A walk through a minibinder interface with a Streptomyces DUF742 protein

A tryptophan in a loop is the most distinctive residue of this site, which also takes in a set of strands and an alanine-rich helix. The target is a DUF742 domain-containing protein from Streptomyces, possibly just one domain of it, and the binder is a 94-residue minibinder. All the structures and binding effects described here are computed, and none has been measured.

Target sequence: MFCEHCGDTNGEETGIDHDERDCPWDAVDGTPIEIAPEDLAEIAQARAEGSPAQSAAVHLLVQHGHWIARLAERPGLLLIGYDEGKPEPYGIDWPMVAALLAAKGLVGSSGELGILAIAASLADSTVPVRLGDAVSSLDASNLDLVLKAIAQANGRTHPATS

Starting binder sequence: SIIKKNILKIAYYIKKILIDNGKPENLKELKKAAKKIKESKEYKELEKALENVVESAEKLYEKVKKKGKGKYIDEKEFSKNFYKLVLVEKKISQ

A model of the two together, with the target as the first chain:
């Protein structure tokens, strides 16, 4: 089987033949955690308030348009809290995102993975990024998004025009 | 590899601890995966990072058991320790 979450084929990487429903990097067979991508974006934006760098990371992913929906499908990459005794998402677990990037447990083009790596590094100062590698495969529009996110992380609004 | 497989199980069971309201079976399975890593020949290189992961998992489990104290369960210590464990494993496997 091929896993659309981690990219493993016939269990060659993980040792477990699976598809995305049973990904070893992901959530459990119990009551599933479900969140619409729009709701995840709202919650992540609200949680990022007061941190220009984390706000920039969330805004980058929202504007890029690829990763928010994929993160919403993967409770293993979400912060889980409780409301009235029920588990629910309350943000993005950026160190876990970085862990899966390092373990090659996320599927994406080099540009998509580069965007996520930059976002995780902006969101959490303990997460490094090899900047040259991350930016080298970006097209002009995605490079513009990254430049705007860097400016936002500094507390500024820069028109990134190139 | 047996180490990467059990690292994945640790990630699985930490989220199951959060989702299943702190059922003790989930912590037991996490520790079982850690024990299998301890039985590997590479354990000496992983020892500190693995100990930090297990300790922060135990703290997180206790927070979930006391969930009536607040809505948010701070996972940050565990997630950072887990990321460091993944980095050490990646370095060994290269």
């Amino acid at each position: 089987m091929f896993c659309e979450h981690c990219g493993d084929t016939n269990g060659e990487e993980t040792g477990i033949d699976h598809d995305e429903r049973d990904c070893p990097w992901d959530a459990v067979d119990g009551t599933p955690i479900e969140i619409a991508p729009e709701d995840l974006a709202e919650i992540a934006q609200a949680r990022a308030e007061g941190s220009p760098a984390q706000s920039a990371a969330v805004h980058l992913l929202v504007q890029h348009g690829h990763w928010i929906a994929r993160l919403a499908e993967r409770p293993g990459l979400l912060l889980i809290g409780y409301d009235e005794g029920k588990p629910e998402p309350y943000g993005i677990d950026w160190p876990m995102v970085a862990a899966l990037l390092a373990a090659k447990g996320l599927v994406g083009s080099s540009g998509e993975l580069g965007i996520l790596a930059i976002a995780a590094s902006l969101a959490d100062s303990t997460v490094p990024v090899r900047l040259g590698d991350a930016v080298s495969s970006l097209d002009a529009s995605n490079l513009d998004l990254v430049l705007k996110a860097i400016a936002q992380a500094n507390g500024r609004t820069h028109p990134a025009t190139s | 590899s047996i180490i990467k497989k059990n690292i994945l199980k640790i990630a699985y069971y930490i989220k199951k601890i959060l989702i299943d309201n702190g059922k003790p079976e989930n912590l037991k399975e996490l520790k079982k995966a850690a024990k299998k890593i301890k039985e590997s020949k590479e354990y000496k290189e992983l020892e500190k990072a693995l100990e930090n992961v297990v300790e922060s998992a135990e703290k997180l489990y206790e927070k979930v058991k006391k969930k009536g104290k607040g809505k948010y369960i701070d996972e940050k210590e565990f997630s950072k320790n887990f990321y460091k464990l993944v980095l050490v494993e990646k370095k060994i496997s290269q």

The binder meets the target mainly through its first helix, its fourth helix and the loop leading into the fourth. Each step makes a mutation in the running best and is judged against it, beginning with the starting design.

1. With I19P introduced, the predicted affinity of the binder for the target falls sharply. Binder Ile19, in the first helix, rests against the hydrophobic side chains of target Val28 and Ile33. Proline loses that fit and touches target Tyr82 instead, while binder Leu18 gives up its contact with target Ile80 and its backbone hydrogen bond to Tyr82. Proline lacks the amide hydrogen that a helix uses, so it probably distorts the local backbone as well. The mutation is dropped.

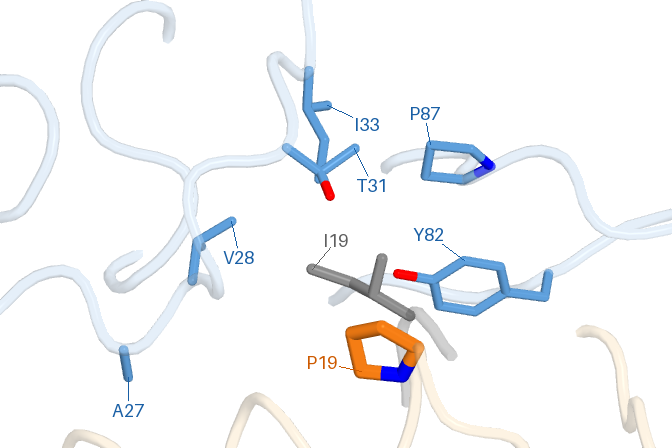
I19P near target Val28, Ile33 and Tyr82, with the old side chain in gray, the new one in orange and target residues in blue. Dashes in these pictures mark polar contacts in a single prediction; the text counts only contacts that most of the models share.

2. Mutant F82W shows greatly diminished binding in the prediction. Binder Phe82, in the fourth helix, sits among target Trp25, Met96 and Ala99. Tryptophan reaches the same partners, but binder Lys80 loses its salt bridge to target Asp124 and binder Lys16 leaves target Val28. New contacts with target Tyr82 and Thr126 do not compensate. The larger ring may fit only by nudging the rest of the interface, and Phe82 stays.

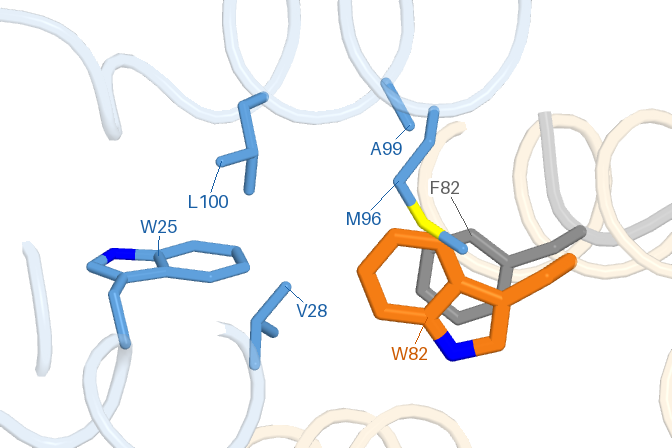
F82W among target Trp25, Met96 and Ala99.

3. Relative to the running best, K80R is predicted to make a better binder. Binder Lys80, in the fourth helix, lies against target Pro95 and pairs with the negative charge of target Asp124. Arginine does the same, and also touches and hydrogen-bonds to target Thr126, as its longer reach and extra donors allow. Elsewhere, binder Tyr12 gains a hydrogen bond to target Asp29. These contacts accompany the improvement, which does not prove that they cause it. K80R is carried forward.

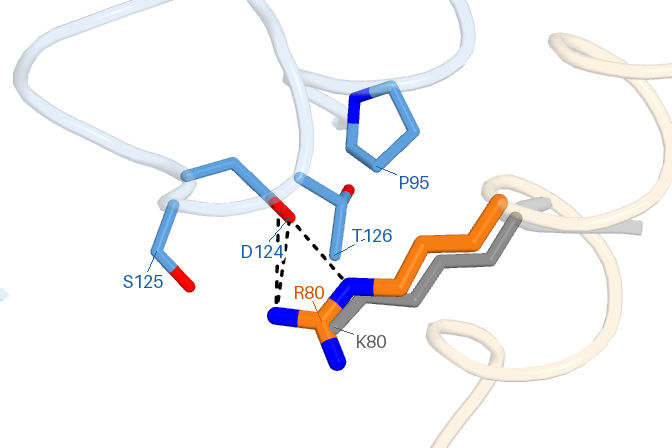
K80R beside target Pro95, Asp124 and Thr126.

4. On a quick pass, K4E seems to hurt predicted binding. Binder Lys4, early in the first helix, forms a salt bridge with target Glu13. Glutamate loses it and only brushes target Thr14, Gly15 and Ile16. Target Asp29 also trades its hydrogen bond with binder Tyr12 for a salt bridge with binder Lys16. The likely cost is the charge reversal, which turns attraction to Glu13 into repulsion. Lys4 is kept.

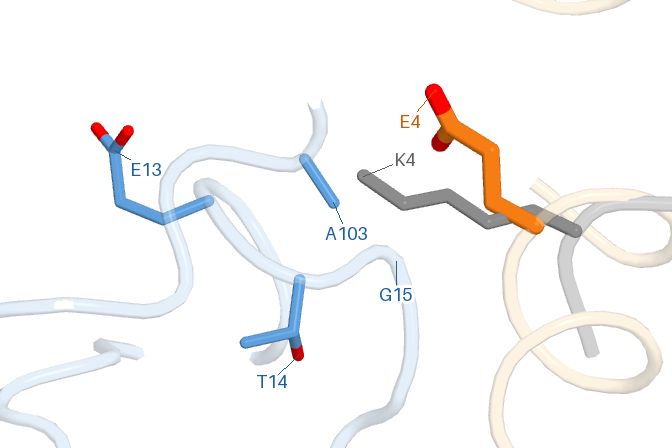
K4E near target Glu13, Thr14 and Gly15.

5. With K16R, the binder is expected to grip the target about the same. In the running best, Lys16 of the first helix only grazes target Ala27 and Asp29. Arginine settles against Asp29 and forms a salt bridge with it. Charged groups give up favorable interactions with water in order to pair, which may explain why the new bridge brings no clear return. The running best is unchanged.

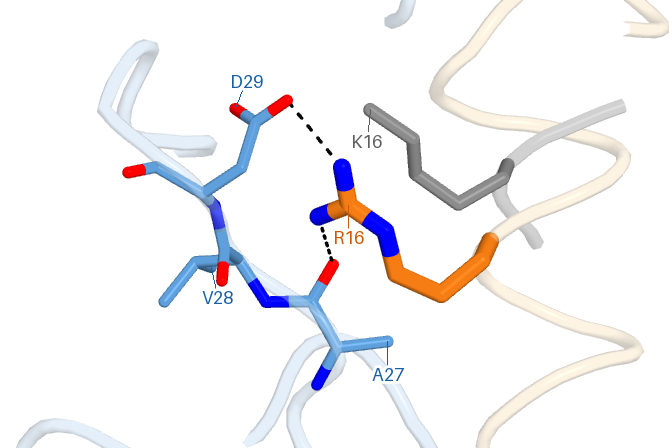
K16R beside target Ala27, Val28 and Asp29.

6. Predicted affinity for the Y72K variant stays about the same. Binder Tyr72, in the loop before the fourth helix, leans on target Tyr90, and lysine keeps that contact. The methylene groups of lysine can lie along an aromatic ring, so the binder apparently needs no ring of its own here. The mutation is not adopted.

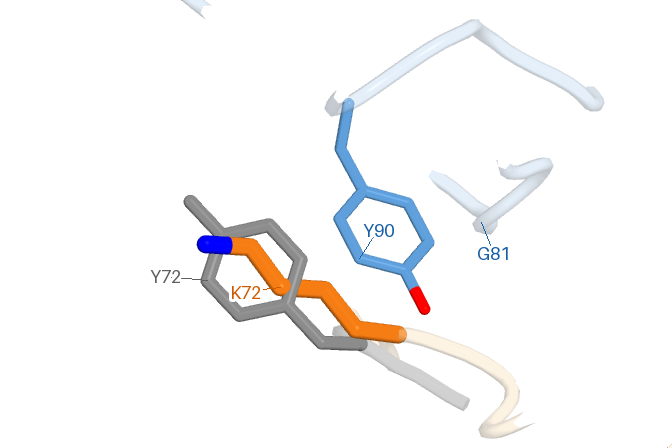
Y72K next to target Gly81 and Tyr90.

7. With S79F introduced, computed affinity drops steeply. Binder Ser79, in the fourth helix, hydrogen-bonds to target Asp93 and sits against Pro95. Phenylalanine cannot make that bond, and although it touches target Pro95, Met96 and Ala99, the whole binder shifts. Among the rearrangements, binder Leu8 leaves target Trp25 and binder Leu18 leaves target Ile80. The ring is probably too large for the space, so its local contacts come at the expense of the wider fit. Ser79 stays.

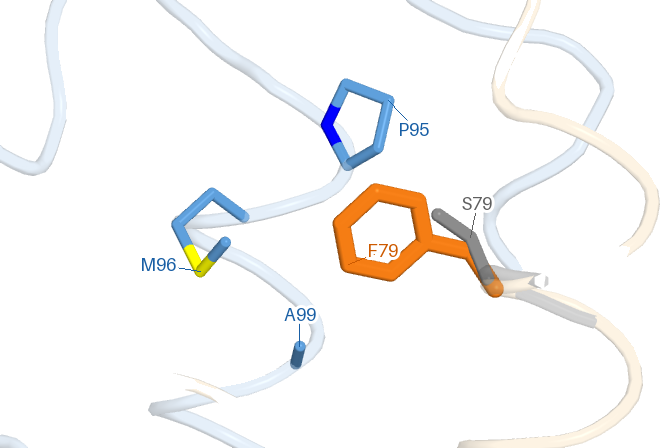
S79F near target Pro95, Met96 and Ala99, with the earlier binder overlaid on the variant's pose.

8. Mutant K41E leaves modelled binding essentially preserved. Binder position 41 lies in a loop, and neither lysine nor glutamate makes a lasting contact with the target there. Binder Asn21 gains a backbone hydrogen bond to target Tyr82, to no evident effect. Compare step 4: the same charge reversal is tolerated here, presumably because it has no target partner to lose. It is not carried forward.

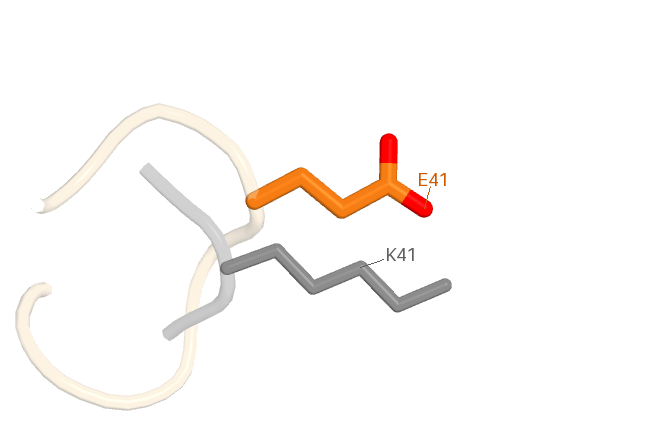
K41E, with no target residue near enough to be drawn.

9. Relative to the running best, K90M gives a roughly equivalent binder in the prediction. Binder Lys90, late in the fourth helix, hardly reaches target Ala102. Methionine makes fuller contact with that alanine, as suits a nonpolar side chain, but binder Val86 loses touch with target Ala103. The gain and the loss may simply cancel, and Lys90 remains.

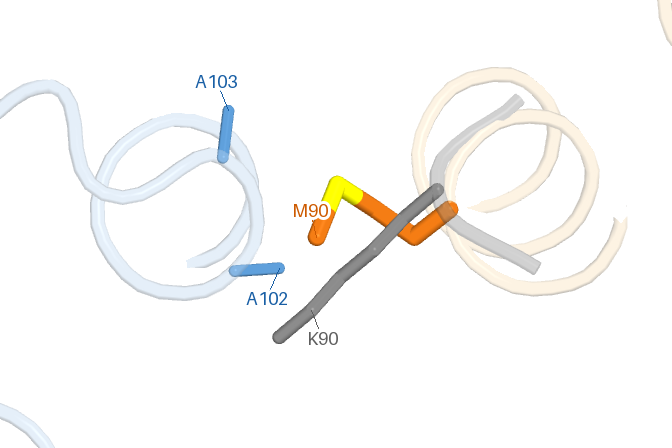
K90M beside target Ala102 and Ala103.

10. A first look at Y83N suggests that it badly hurts predicted binding. Binder Tyr83, in the fourth helix, spans target Ala98 and Ala99 in the helix and target Val127 and Pro128 in a loop. With asparagine, the binder can no longer be placed reliably on the target, so there are no new contacts to read. A short polar side chain is probably unable to cover this broad nonpolar patch. Tyr83 is kept.

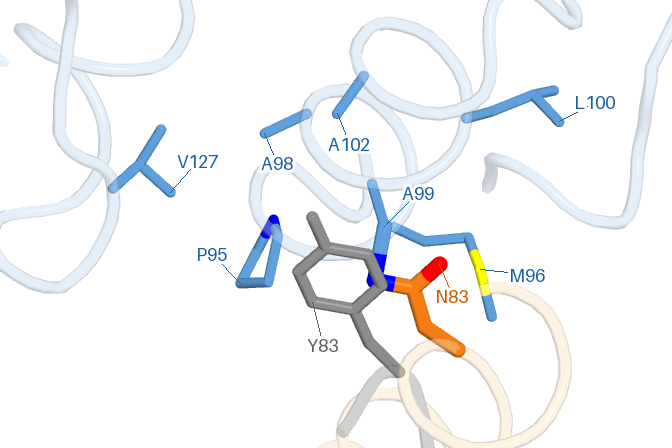
Y83N with target Ala98, Ala99 and Val127.

11. With S79L, the binder is expected to grip the target far worse. Leucine has no hydroxyl to replace the hydrogen bond from binder Ser79 to target Asp93, and the prediction settles on no trustworthy binding arrangement. As with phenylalanine, added bulk and the lost bond are both plausible causes, and the trouble is evidently not confined to aromatic rings. The mutation is discarded.

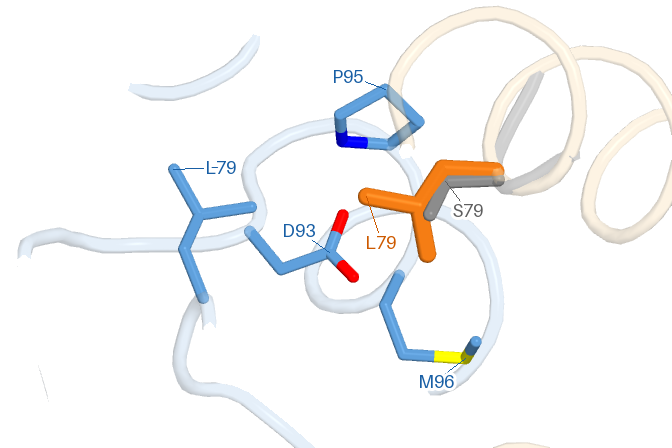
S79L near target Leu79, Asp93, Pro95 and Met96, with the variant overlaid on the earlier design's pose.

12. Predicted affinity for the Y72T variant is about level with the running best. Threonine in this binder loop still touches target Tyr90, while binder Ile19 loses a contact with target Thr31 at no apparent cost. Tyrosine, lysine and threonine differ widely yet fare alike. One reading is that the loop relies on its backbone hydrogen bonds to the target strands more than on this side chain. Tyr72 stays.

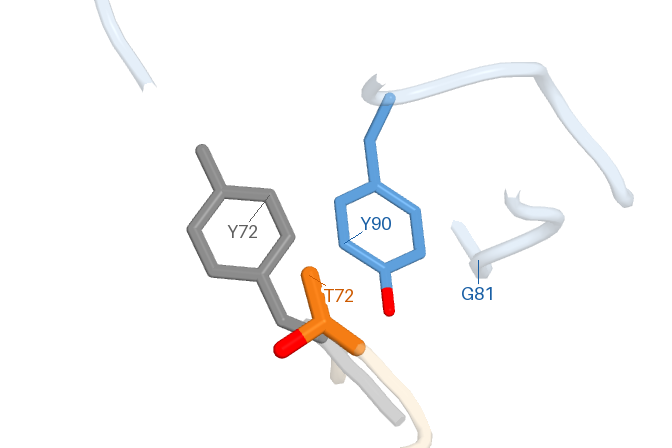
Y72T next to target Gly81 and Tyr90.

13. With F82H introduced, modelled affinity holds roughly steady. Histidine keeps the contact that binder Phe82 makes with target Met96 but loses those with Trp25 and Ala99. Binder Ala11 now touches Met96 too, and binder Val86 leaves target Ala103. Taken with step 2, this suggests that the pocket accepts a somewhat smaller ring much more readily than a larger one. Phe82 is retained.

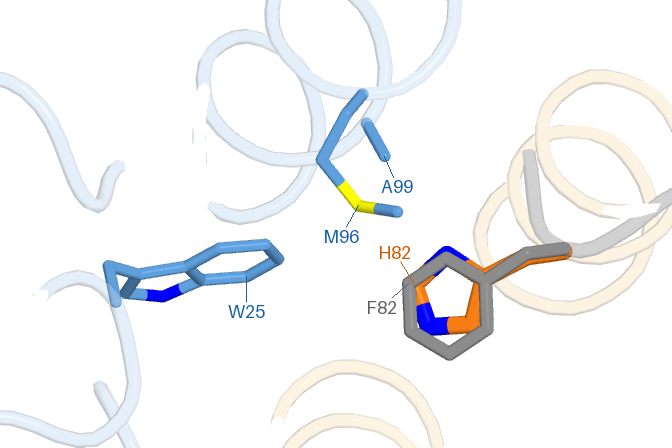
F82H among target Trp25, Met96 and Ala99.

14. Mutant S79Y has severely diminished predicted binding. Tyrosine carries a hydroxyl, as binder Ser79 does, but holds it much farther from the backbone and does not recover the bond to target Asp93. It meets target Pro95, Met96 and Ala99, and the binder shifts with the same contact changes as for phenylalanine. All the replacements tried here are bulkier than serine and none is seen to keep its bond, so the effects of size and bonding cannot be separated. Serine stays.

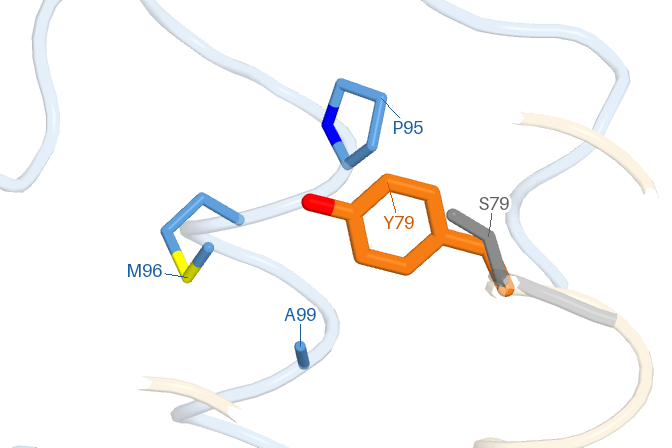
S79Y near target Pro95, Met96 and Ala99, with the earlier binder overlaid on the variant's pose.

15. Relative to the running best, R80Q is computed to bind about equally well. Glutamine keeps the contact with target Pro95 but loses the salt bridge to Asp124 and the interactions with Thr126. This is a caution about step 3: if those polar contacts alone explained the advantage of arginine over lysine, removing them should carry a cost. The contacts do not explain both results. Binder Arg80 remains.

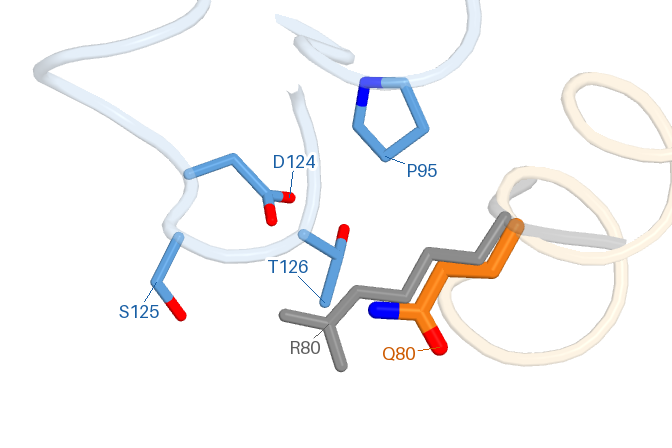
R80Q beside target Pro95, Asp124 and Thr126.

16. At a glance, L8Y seems neutral for predicted binding. Binder Leu8, in the first helix, lies against target Thr14, Pro24 and Trp25. Tyrosine keeps these partners and adds target Ile16, while binder Val86 loses target Ala99. This loop surface of the target appears to have room for a larger side chain without rewarding it. Leu8 is kept.

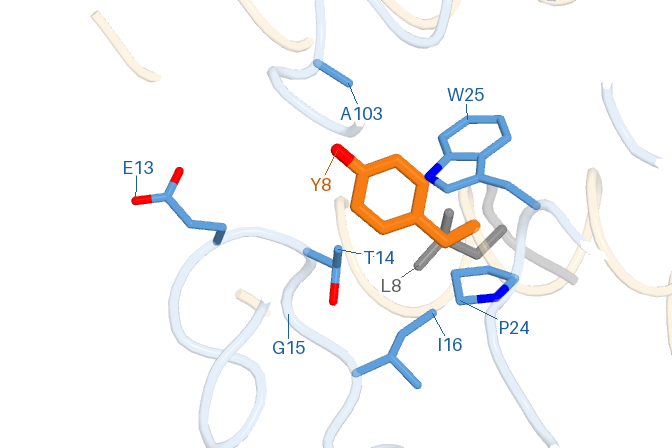
L8Y near target Thr14, Ile16, Pro24 and Trp25.

17. With F78G, the modelled grip on the target is about the same. Binder Phe78, in the fourth helix, only skims target Met96, and glycine makes no persistent contact. Binder Lys76 gains a contact with target Leu79, while the losses include the hydrogen bonds from binder Tyr12 to target Asp29 and from binder Arg80 to target Thr126. The ring seems to add little to the interface despite its size. The mutation is not taken up.

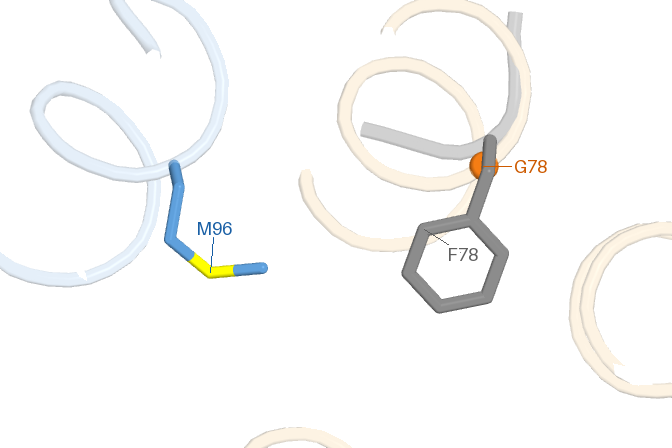
F78G near target Met96.

18. Predicted affinity for the E75H variant goes up. Binder Glu75, in the fourth helix, touches target Leu79 and hydrogen-bonds to the backbone of target Ile80, but its negative charge lies close to that of target Asp93. Histidine keeps those contacts, also rests against Ile80 and removes the like-charge pairing. New hydrogen bonds join binder Lys15 to the backbone of target Gly76, and the backbone of binder Gly70 to that of target Tyr82. Binder Ser79 reaches target Met96, while binder Ile19 leaves target Thr31. Relief of repulsion and a closer fit probably both contribute, and E75H is carried forward.

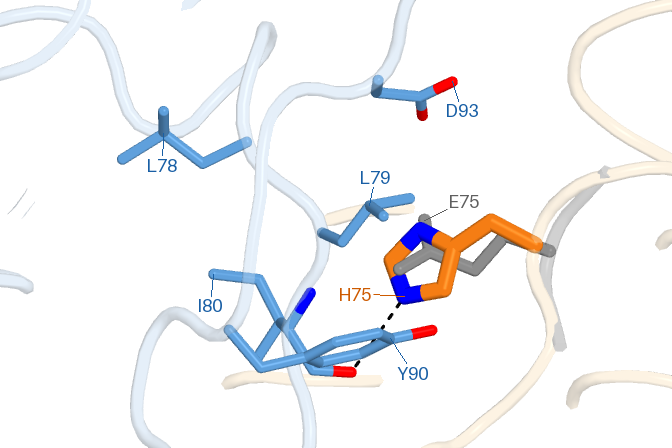
E75H among target Leu79, Ile80 and Asp93.

The best design overall combines K80R and E75H, and it is predicted to bind far better than the starting design, with a confidently modelled interface.

Final binder sequence: SIIKKNILKIAYYIKKILIDNGKPENLKELKKAAKKIKESKEYKELEKALENVVESAEKLYEKVKKKGKGKYIDHKEFSRNFYKLVLVEKKISQ

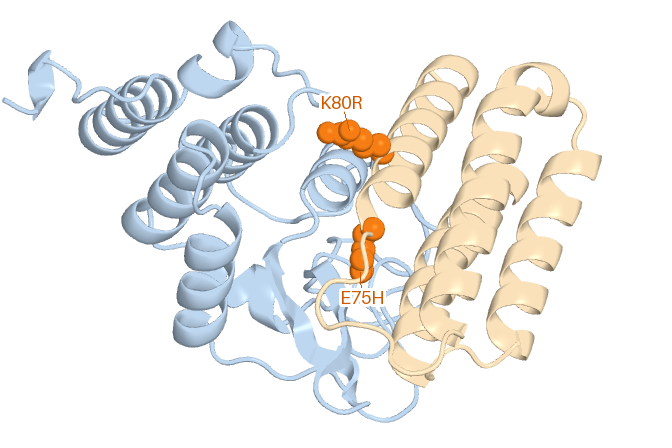
The whole final complex, with the target in pale blue, the binder in pale orange and the side chains changed by E75H and K80R as orange spheres.

What does this target want from a binder? The predictions favor a fourth helix fitted closely to the target surface from Asp93 to Ala103. On the binder, that means a small hydrogen-bonding serine at 79, a broad aromatic side chain such as tyrosine at 83, and a ring no larger than phenylalanine at 82. They prefer histidine to glutamate at 75, near target Asp93, and arginine to lysine at 80, although glutamine does about as well as arginine.

In the binder's first helix, the predictions favor hydrophobic Ile19 against target Val28 and Ile33, though only proline is tried in its place, and a positive charge at 4 facing target Glu13. Binder positions 8, 16, 41, 72, 78 and 90 tolerate the mutations tried. The changes the predictions disfavor are bulk at 79, tryptophan at 82, a short polar side chain at 83, proline at 19, and acidic side chains next to target Glu13 or Asp93.